Engineer: The target is an N-acetylglutamate synthase-like GNAT family acetyltransferase from Paenibacillus.

Target sequence: MKDFQVELWLREARMEDSVLVTKLIRESFQAQAQQLGLTEAEYPHYVAFEREKDSRERIIDTTVVVLYHLSNVPIGTIGYYAEGNNGIIERLAILPAYRGRSYGKELLQSAENDLFAVHDCQTVSISIAACFEKLQRYYESMKYVAIEKKKYPSLPFEVLHMQKTLDSWRRFYE

Starting nanobody: QVQLVESGGGLVQPGRSLRLSCAASGYPLSLLDVAWYRQAPGKQRELVASILSSGSIYYADSVKGRFTISRDNGKNTVYLQMNSLKPEDTAVYYCNVNVGGYWGQGTQVTVSS

Folding the sequences together gives this model.
Amino acid sequence: MKDFQVELWLREARMEDSVLVTKLIRESFQAQAQQLGLTEAEYPHYVAFEREKDSRERIIDTTVVVLYHLSNVPIGTIGYYAEGNNGIIERLAILPAYRGRSYGKELLQSAENDLFAVHDCQTVSISIAACFEKLQRYYESMKYVAIEKKKYPSLPFEVLHMQKTLDSWRRFYE
Amino acid sequence: QVQLVESGGGLVQPGRSLRLSCAASGYPLSLLDVAWYRQAPGKQRELVASILSSGSIYYADSVKGRFTISRDNGKNTVYLQMNSLKPEDTAVYYCNVNVGGYWGQGTQVTVSS
Repeated sequence: MKDFQVELWLREARMEDSVLVTKLIRESFQAQAQQLGLTEAEYPHYVAFEREKDSRERIIDTTVVVLYHLSNVPIGTIGYYAEGNNGIIERLAILPAYRGRSYGKELLQSAENDLFAVHDCQTVSISIAACFEKLQRYYESMKYVAIEKKKYPSLPFEVLHMQKTLDSWRRFYE
Repeated sequence: QVQLVESGGGLVQPGRSLRLSCAASGYPLSLLDVAWYRQAPGKQRELVASILSSGSIYYADSVKGRFTISRDNGKNTVYLQMNSLKPEDTAVYYCNVNVGGYWGQGTQVTVSS
């Protein structure tokens, strides 16, 4: 619908964006941290507690993208990189005020298209807290399939690893 | 692999128009986020216009109202129509797919009396 289309744009984050990226991530993941009962003091490496230094390192070492709405309002971010033939998507973040409008799908599809079409990945992987069933269903609706649950020493919850294949991605765009 | 070929640059007088083309092979541009960037000598590369796979369009303030980005999926090509050209539009123009994923070789635009 023409009236539904809102001016959106995205660009790769630069070093000067590190504070912005940190803010987008921390604000977007706060509710998850609260639901899991996590504090920064106890679990400083959980995504909701990303530090500016961490954002700087990701901007240097991986691809970080910022999504803007209307008059240059930053509303979300995503990070991704390729490890051989497998793409890794991480830190998909949309500010709470902008959720429910498919803006997260825009960022996710942008990363998937880059990894599958430009980086020639055969698979793309994401991970979530295994207890977040609604989030799992969201990724399943995007054709991700649960691969394994894994416990990590740094986290008090199981992580669900999910994966999307090149064939699955192609099928939706044929 | 996505290959990008820019064309349509040249030397023109102020007030004239040019149309840049970014032709892609290897993958449908309709699935990709496409942007035009430009870089003048000694300056950083800057975003000029973009069209996302969703159809969302953005223009930098310096070109809004003068430049139009469009996509022809049948020709697998994205265009940048540049009207009312000014000397400050002088730059090498690059087509980019998926924000830093793939860049074309660039096409020179020179606006000079």

Analyst: Every structure and binding effect here is a computed estimate, presumably sensible but never measured.

Engineer: Numbering each chain sequentially, the first step is Ser54His in the binder's CDR2. How does it fare?

Analyst: It is predicted to bind worse. Ser54 donates or accepts a hydrogen bond through a small hydroxyl, and its partner here is the target's Glu106. The histidine variant cannot be placed reliably, so it is only an inference that a ring suits this spot less well. The starting design remains the current lead.

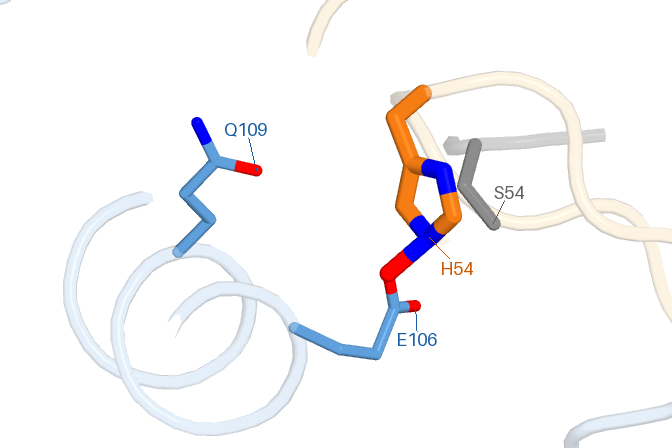
Binder Ser54His beside target Glu106 and Gln109, with the old side chain gray, the new one orange and target residues blue. Here and below, any dashes link polar atoms that lie close in one sampled model; the description keeps to bonds found in a majority of the models.

Engineer: What about Ser53Tyr, next door?

Analyst: Predicted affinity rises. Ser53 only grazes the target's Asn113, whereas tyrosine lies against Glu106, Gln109 and Ser110 on a target helix and hydrogen-bonds to Gln109. It probably covers surface that serine is too short to reach. Elsewhere, the binder's Tyr27 trades contact with target Trp169 for a hydrogen bond to Asp120. Tyr53 is carried forward.

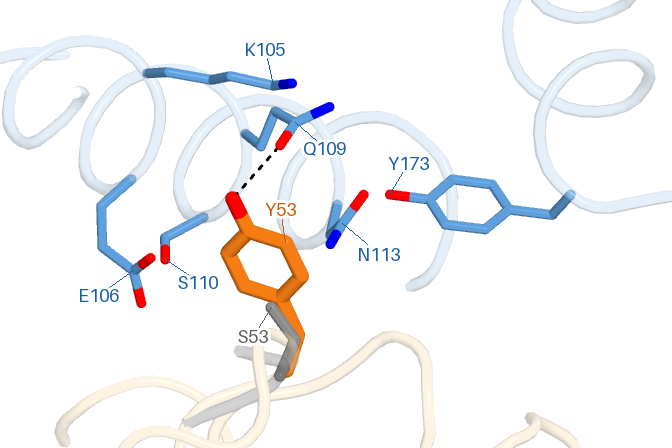
Binder Ser53Tyr with target Glu106, Gln109, Ser110 and Asn113.

Engineer: Next come Leu31Val in CDR1 and Asn98Asp in CDR3, together.

Analyst: That is a large predicted loss, and neither is kept. In the current lead, Leu31 rests against target Trp169 and Tyr173, and Asn98 hydrogen-bonds to target Asp114. The variant has no trustworthy pose. Valine may fall short of the aromatic rings, and aspartate may be repelled by Asp114, but the two effects cannot be separated.

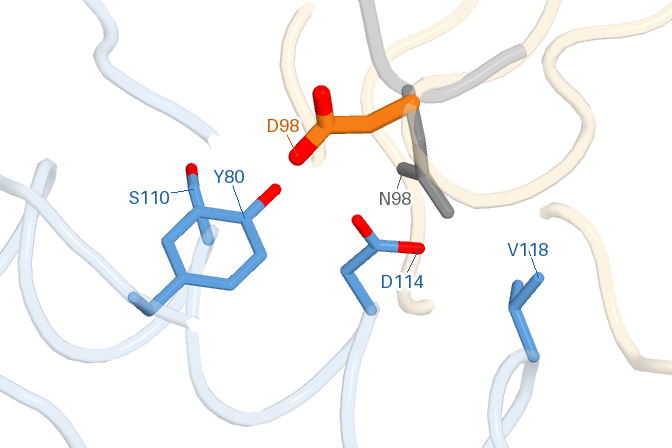
Binder Asn98Asp, overlaid on the earlier design's pose, with target Tyr80, Ser110, Asp114 and Val118.

Engineer: And Tyr58Arg in CDR2 with Gly100Asp in CDR3?

Analyst: The pair ranks far lower and is dropped. Tyr58 normally leans on Trp9 in a target strand, while Gly100 just brushes target Glu12. The new contacts are uncertain. Giving up an aromatic pairing could hurt, as could bringing an acid close to a glutamate.

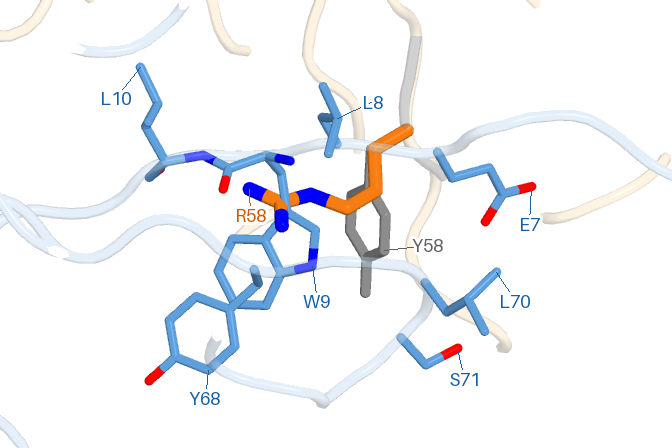
Binder Tyr58Arg, overlaid on the earlier design's pose, with target Glu7, Leu8 and Trp9.

Engineer: What does Ser54Tyr do?

Analyst: Predicted affinity falls steeply, so Ser54 stays. No dependable structure shows what takes the place of its hydrogen bond to target Glu106. Since histidine and tyrosine both rank below serine, the position appears to prefer a small polar group to a bulky ring.

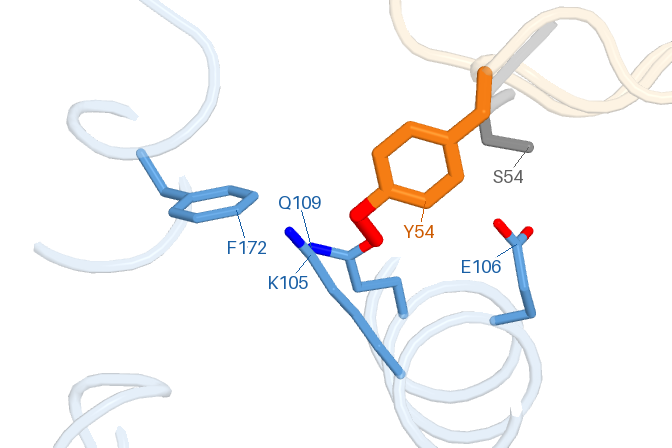
Binder Ser54Tyr with target Lys105, Glu106, Gln109 and Phe172.

Engineer: How about Tyr58Ser on its own?

Analyst: It is predicted to bind much worse, and the current lead keeps Tyr58. The variant's pose is unresolved, but this step does isolate the position. Serine retains a hydroxyl and lacks the ring, which suggests that the broad aromatic surface against target Trp9 is what matters.

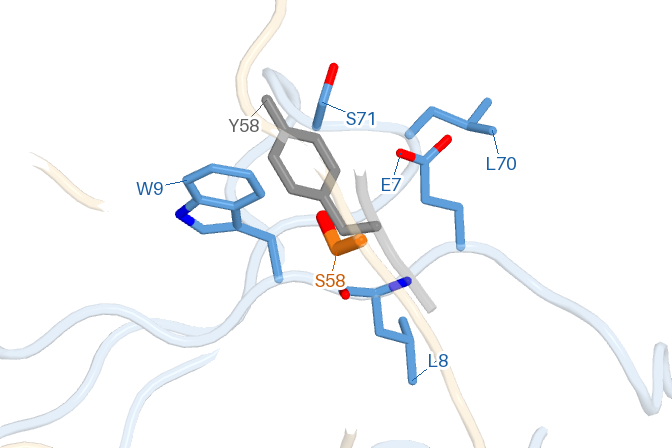
Binder Tyr58Ser with target Glu7, Trp9, Leu70 and Ser71.

Engineer: The next replacement is Asn98Gly, in CDR3.

Analyst: That gives a predicted gain and becomes the current lead. Asparagine's hydrogen bond to target Asp114 disappears, and glycine makes only glancing contact with Asp114 and Val118. The binder's Leu32 now meets target Val118, while its Tyr27 loses the bond to target Asp120. These contacts do not fully explain the gain. Perhaps removing the side chain lets the loop settle more comfortably against the helix.

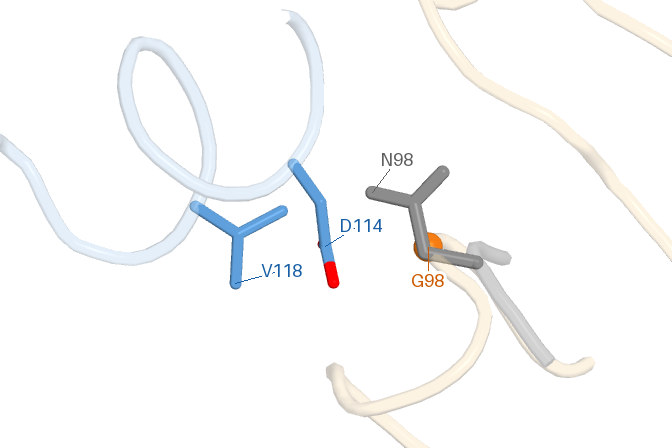
Binder Asn98Gly with target Asp114 and Val118.

Engineer: What happens with Gly98Lys?

Analyst: It is predicted to diminish binding greatly, so glycine stays. A positive charge might seem a good match for target Asp114, which glycine hardly touches, but no reliable pose emerges. The long side chain may simply be hard to accommodate.

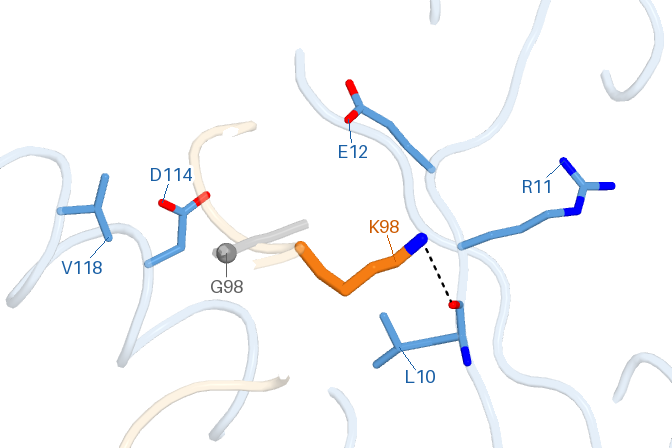
Binder Gly98Lys with target Glu12, Asp114 and Val118.

Engineer: And the opposite charge, Gly98Asp?

Analyst: This also ranks far below the current lead and is discarded. Its placement is uncertain, but it would add both bulk and a negative charge beside target Asp114, where glycine brings neither.

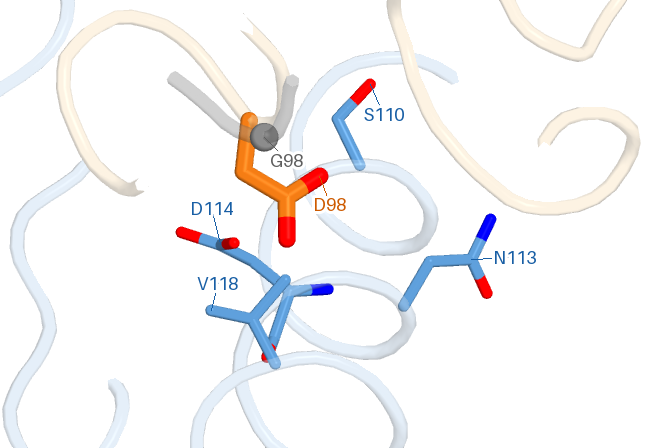
Binder Gly98Asp, overlaid on the earlier design's pose, with target Ser110, Asn113, Asp114 and Val118.

Engineer: Now Asp33Ser in CDR1, combined with Gly98Asn.

Analyst: The result is a predicted loss, and the current lead stands. Asp33 hydrogen-bonds to target Ser110, which the shorter serine scarcely reaches. The restored Asn98 only skims target Asn113, Asp114 and Val118. The binder's Leu32 also loses its packing with target Val118, and its Tyr53 with target Ser110. Asparagine has already ranked below glycine, so the cost of Ser33 itself is unclear.

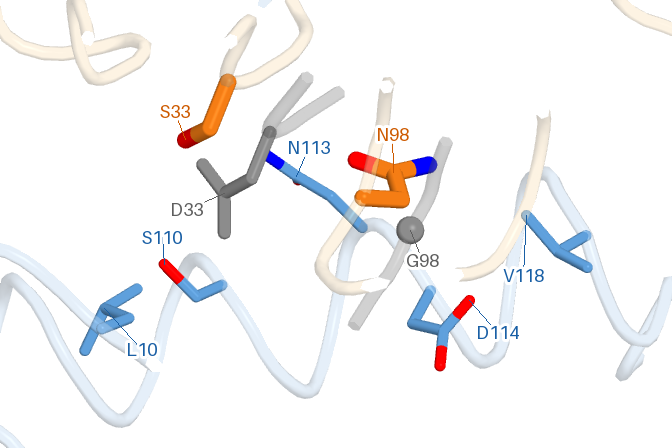
Binder Gly98Asn and Asp33Ser with target Ser110, Asn113, Asp114 and Val118.

Engineer: How does Gly98Arg compare?

Analyst: Predicted affinity drops sharply, and Gly98 is retained. Where glycine makes almost no contact, arginine forms salt bridges with target Glu12 and Asp114 and a hydrogen bond to Tyr80. Elsewhere, binder Tyr53 gains target Tyr173, and binder Tyr58 gains target Ser71. However, the binder's Leu52, Tyr53 and Val99 lose their packing against the target's Leu8, Glu106 and Val65, respectively. Making room for arginine seems to disturb the wider interface, so attractive local bonds can be misleading.

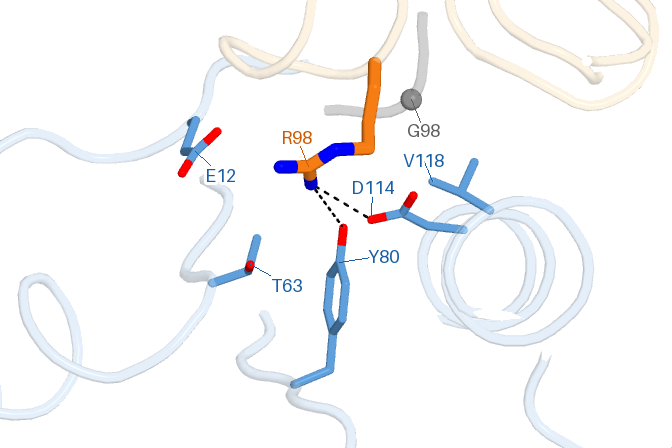
Binder Gly98Arg with target Glu12, Tyr80 and Asp114.

Engineer: What about Ser56Leu in CDR2 with Val99Ser in CDR3?

Analyst: Together they are predicted to bind worse, and neither carries forward. Ser56 hydrogen-bonds to the backbone of target Val6 and Leu8. Leucine instead rests against Leu8, which loses its contact with the binder's Leu52. Val99 nestles among target Leu10, Arg11, Glu12 and Val65, where serine makes only faint contact. Leaving that partly hydrophobic patch underfilled is a plausible cost, though either replacement could be responsible.

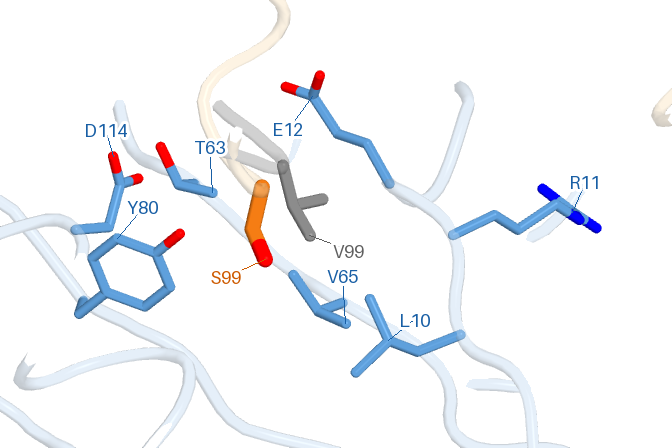
Binder Val99Ser with target Leu10, Arg11, Glu12 and Val65.

Engineer: The next step pairs Ser50Met with Tyr58Lys, both in CDR2.

Analyst: It brings a heavy predicted loss and is set aside. In the current lead, Ser50 lightly touches target Trp9, and Tyr58 lies against Glu7 and Trp9. The variant cannot be positioned with confidence. Methionine might crowd the site, but every variant lacking Tyr58 so far ranks far lower, which points toward the missing ring.

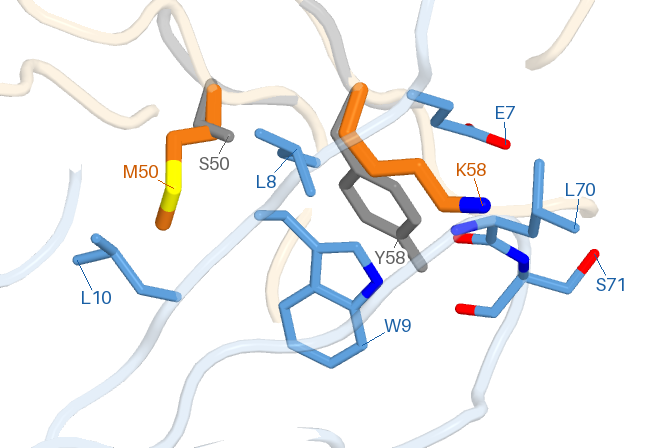
Binder Tyr58Lys and Ser50Met, overlaid on the earlier design's pose, with target Glu7, Leu8, Trp9 and Leu10.

Engineer: And Tyr53Ser with Val99Ile?

Analyst: That design ranks lower, so Tyr53 and Val99 remain. Serine gives up tyrosine's contacts with target Glu106, Gln109 and Ser110. Isoleucine still meets target Leu10 and Val65, but exchanges Arg11 and Glu12 for Ser110 and a bond from its own backbone to Asp114. Binder Leu32 also slips off target Val118. Undoing the earlier gain at position 53 could account for the result, leaving isoleucine's own effect unknown.

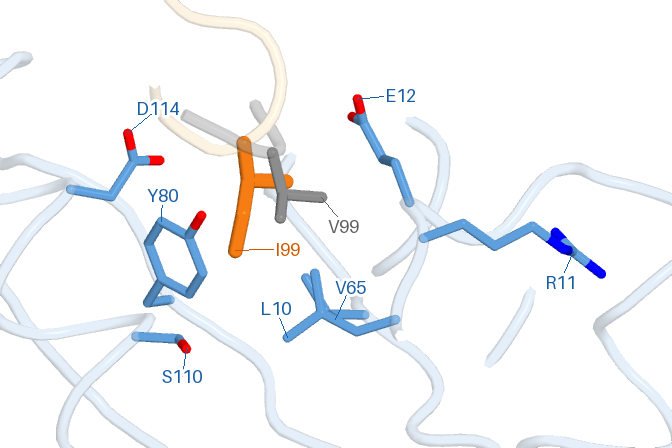
Binder Val99Ile with target Leu10, Val65, Ser110 and Asp114.

Engineer: What comes of Leu31Ile together with Ser56Asn?

Analyst: They are predicted to boost binding, and both join the current lead. Like leucine, Ile31 sits against target Trp169 and Tyr173 and bonds through its backbone to Asn113. Asn56 lies against target Leu8, in place of serine's hydrogen bonds to the target backbone. The contacts offer no clear reason for the gain, and neither replacement can be credited alone.

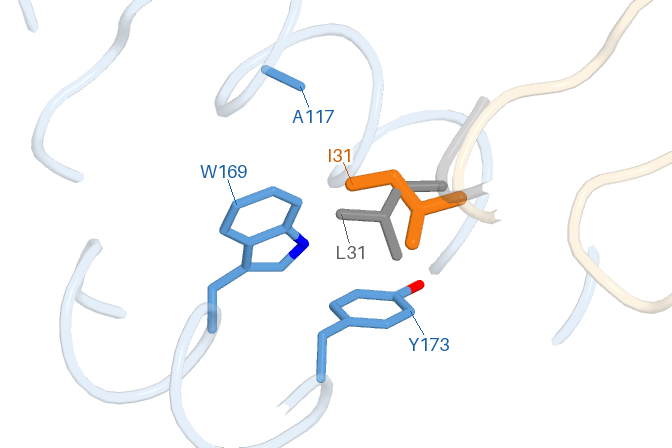
Binder Leu31Ile with target Ala117, Trp169 and Tyr173.

Engineer: Then Gly101Ser and Tyr102Met, in CDR3?

Analyst: Predicted affinity goes up, and both are kept. Gly101 only grazes target Val118, whereas serine hydrogen-bonds to Asp114 and His119. Methionine touches target Val118, as tyrosine does before the change. Adding polar bonds while preserving a nonpolar contact may explain the result, though the two replacements are not tried separately.

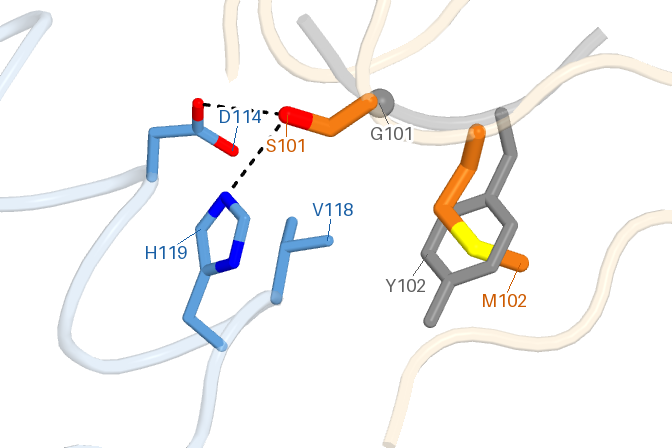
Binder Gly101Ser and Tyr102Met with target Asp114, Val118 and His119.

Engineer: How do Gly98Asn and Met102Ile fare?

Analyst: They are predicted to diminish binding, leaving the current lead unchanged. Asn98 regains its hydrogen bond to target Asp114, and isoleucine keeps the contact with Val118. Binder Leu52 picks up target Glu106, but the binder's Leu32, Val99 and Ser101 lose contacts with the target's Asn113, Val65 and His119, respectively. Binder Asp33 also ends up near the like-charged Glu106. This fits the idea that a side chain at 98 unsettles its neighbors, although isoleucine may contribute.

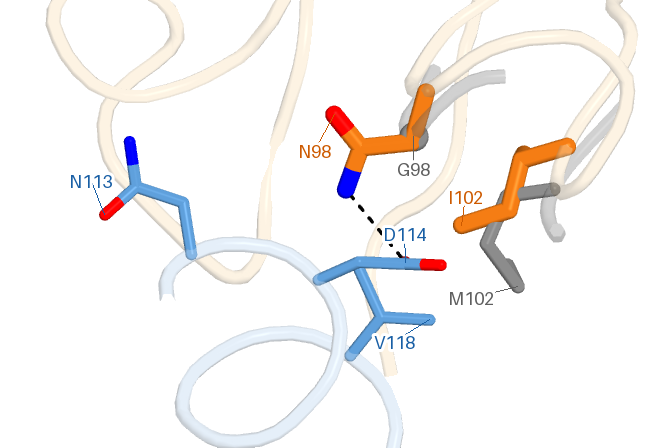
Binder Gly98Asn and Met102Ile with target Asn113, Asp114 and Val118.

Engineer: What about Asp33His, in CDR1?

Analyst: It ranks higher and becomes the current lead. Aspartate offers a hydrogen bond to target Ser110. Histidine fits against target Leu10, Glu106, Gln109 and Ser110, bonds to the backbone of Glu106, and uses its own backbone to bond to Asn113. A ring that spans strand and helix, without a negative charge near Glu106, probably suits this site better.

Elsewhere, the binder's Gln1 and Val2 gain hydrogen bonds to the target backbone at Val118 and Ala117. In exchange, binder Leu32 and Leu52 lose their packing with target Asn113 and Leu10, and binder Tyr53 loses its bond to target Gln109.

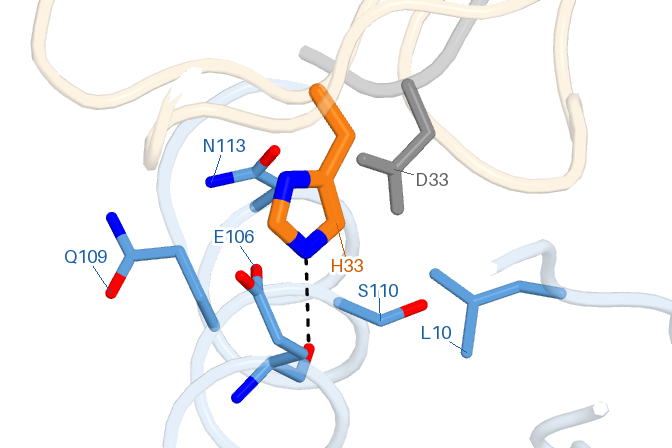
Binder Asp33His with target Leu10, Glu106, Gln109, Ser110 and Asn113.

Engineer: Which design is best overall?

Analyst: This last one, which is predicted to bind far better than the start and has a confidently modelled interface. It carries Leu31Ile, Asp33His, Ser53Tyr, Ser56Asn, Asn98Gly, Gly101Ser and Tyr102Met.

Final sequence: QVQLVESGGGLVQPGRSLRLSCAASGYPLSILHVAWYRQAPGKQRELVASILYSGNIYYADSVKGRFTISRDNGKNTVYLQMNSLKPEDTAVYYCNVGVGSMWGQGTQVTVSS

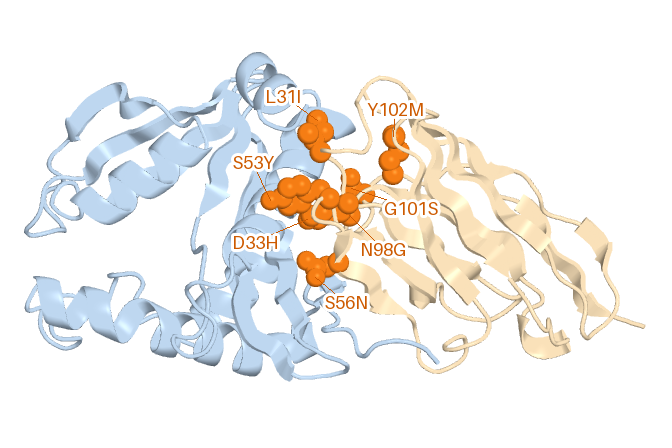
The whole final complex, with the target pale blue, the binder pale orange and side chains that differ from the start as orange spheres.

Engineer: So what does this target want from a binder?

Analyst: Along the target helix running through Glu106 and Ser110, the predictions favor rings at binder positions 33 and 53, histidine and tyrosine, with a small serine at 54 bonding to Glu106. Against the target's strands, they favor the binder's aromatic Tyr58 on Trp9. Beside target Asp114, they favor glycine at binder position 98.

The evidence from paired replacements is less direct. It supports a nonpolar Val99 on the binder facing target Leu10 and Val65, Ile31 facing target Trp169 and Tyr173, Asn56 beside target Leu8, a small polar Ser101 facing target Asp114, and Met102 near target Val118.

The predictions disfavor bulky rings at binder position 54, losing the ring at 58, and above all a charged side chain at 98, of either sign. Even new salt bridges there come with a large predicted loss, so an added bond is best judged alongside what happens to the rest of the interface.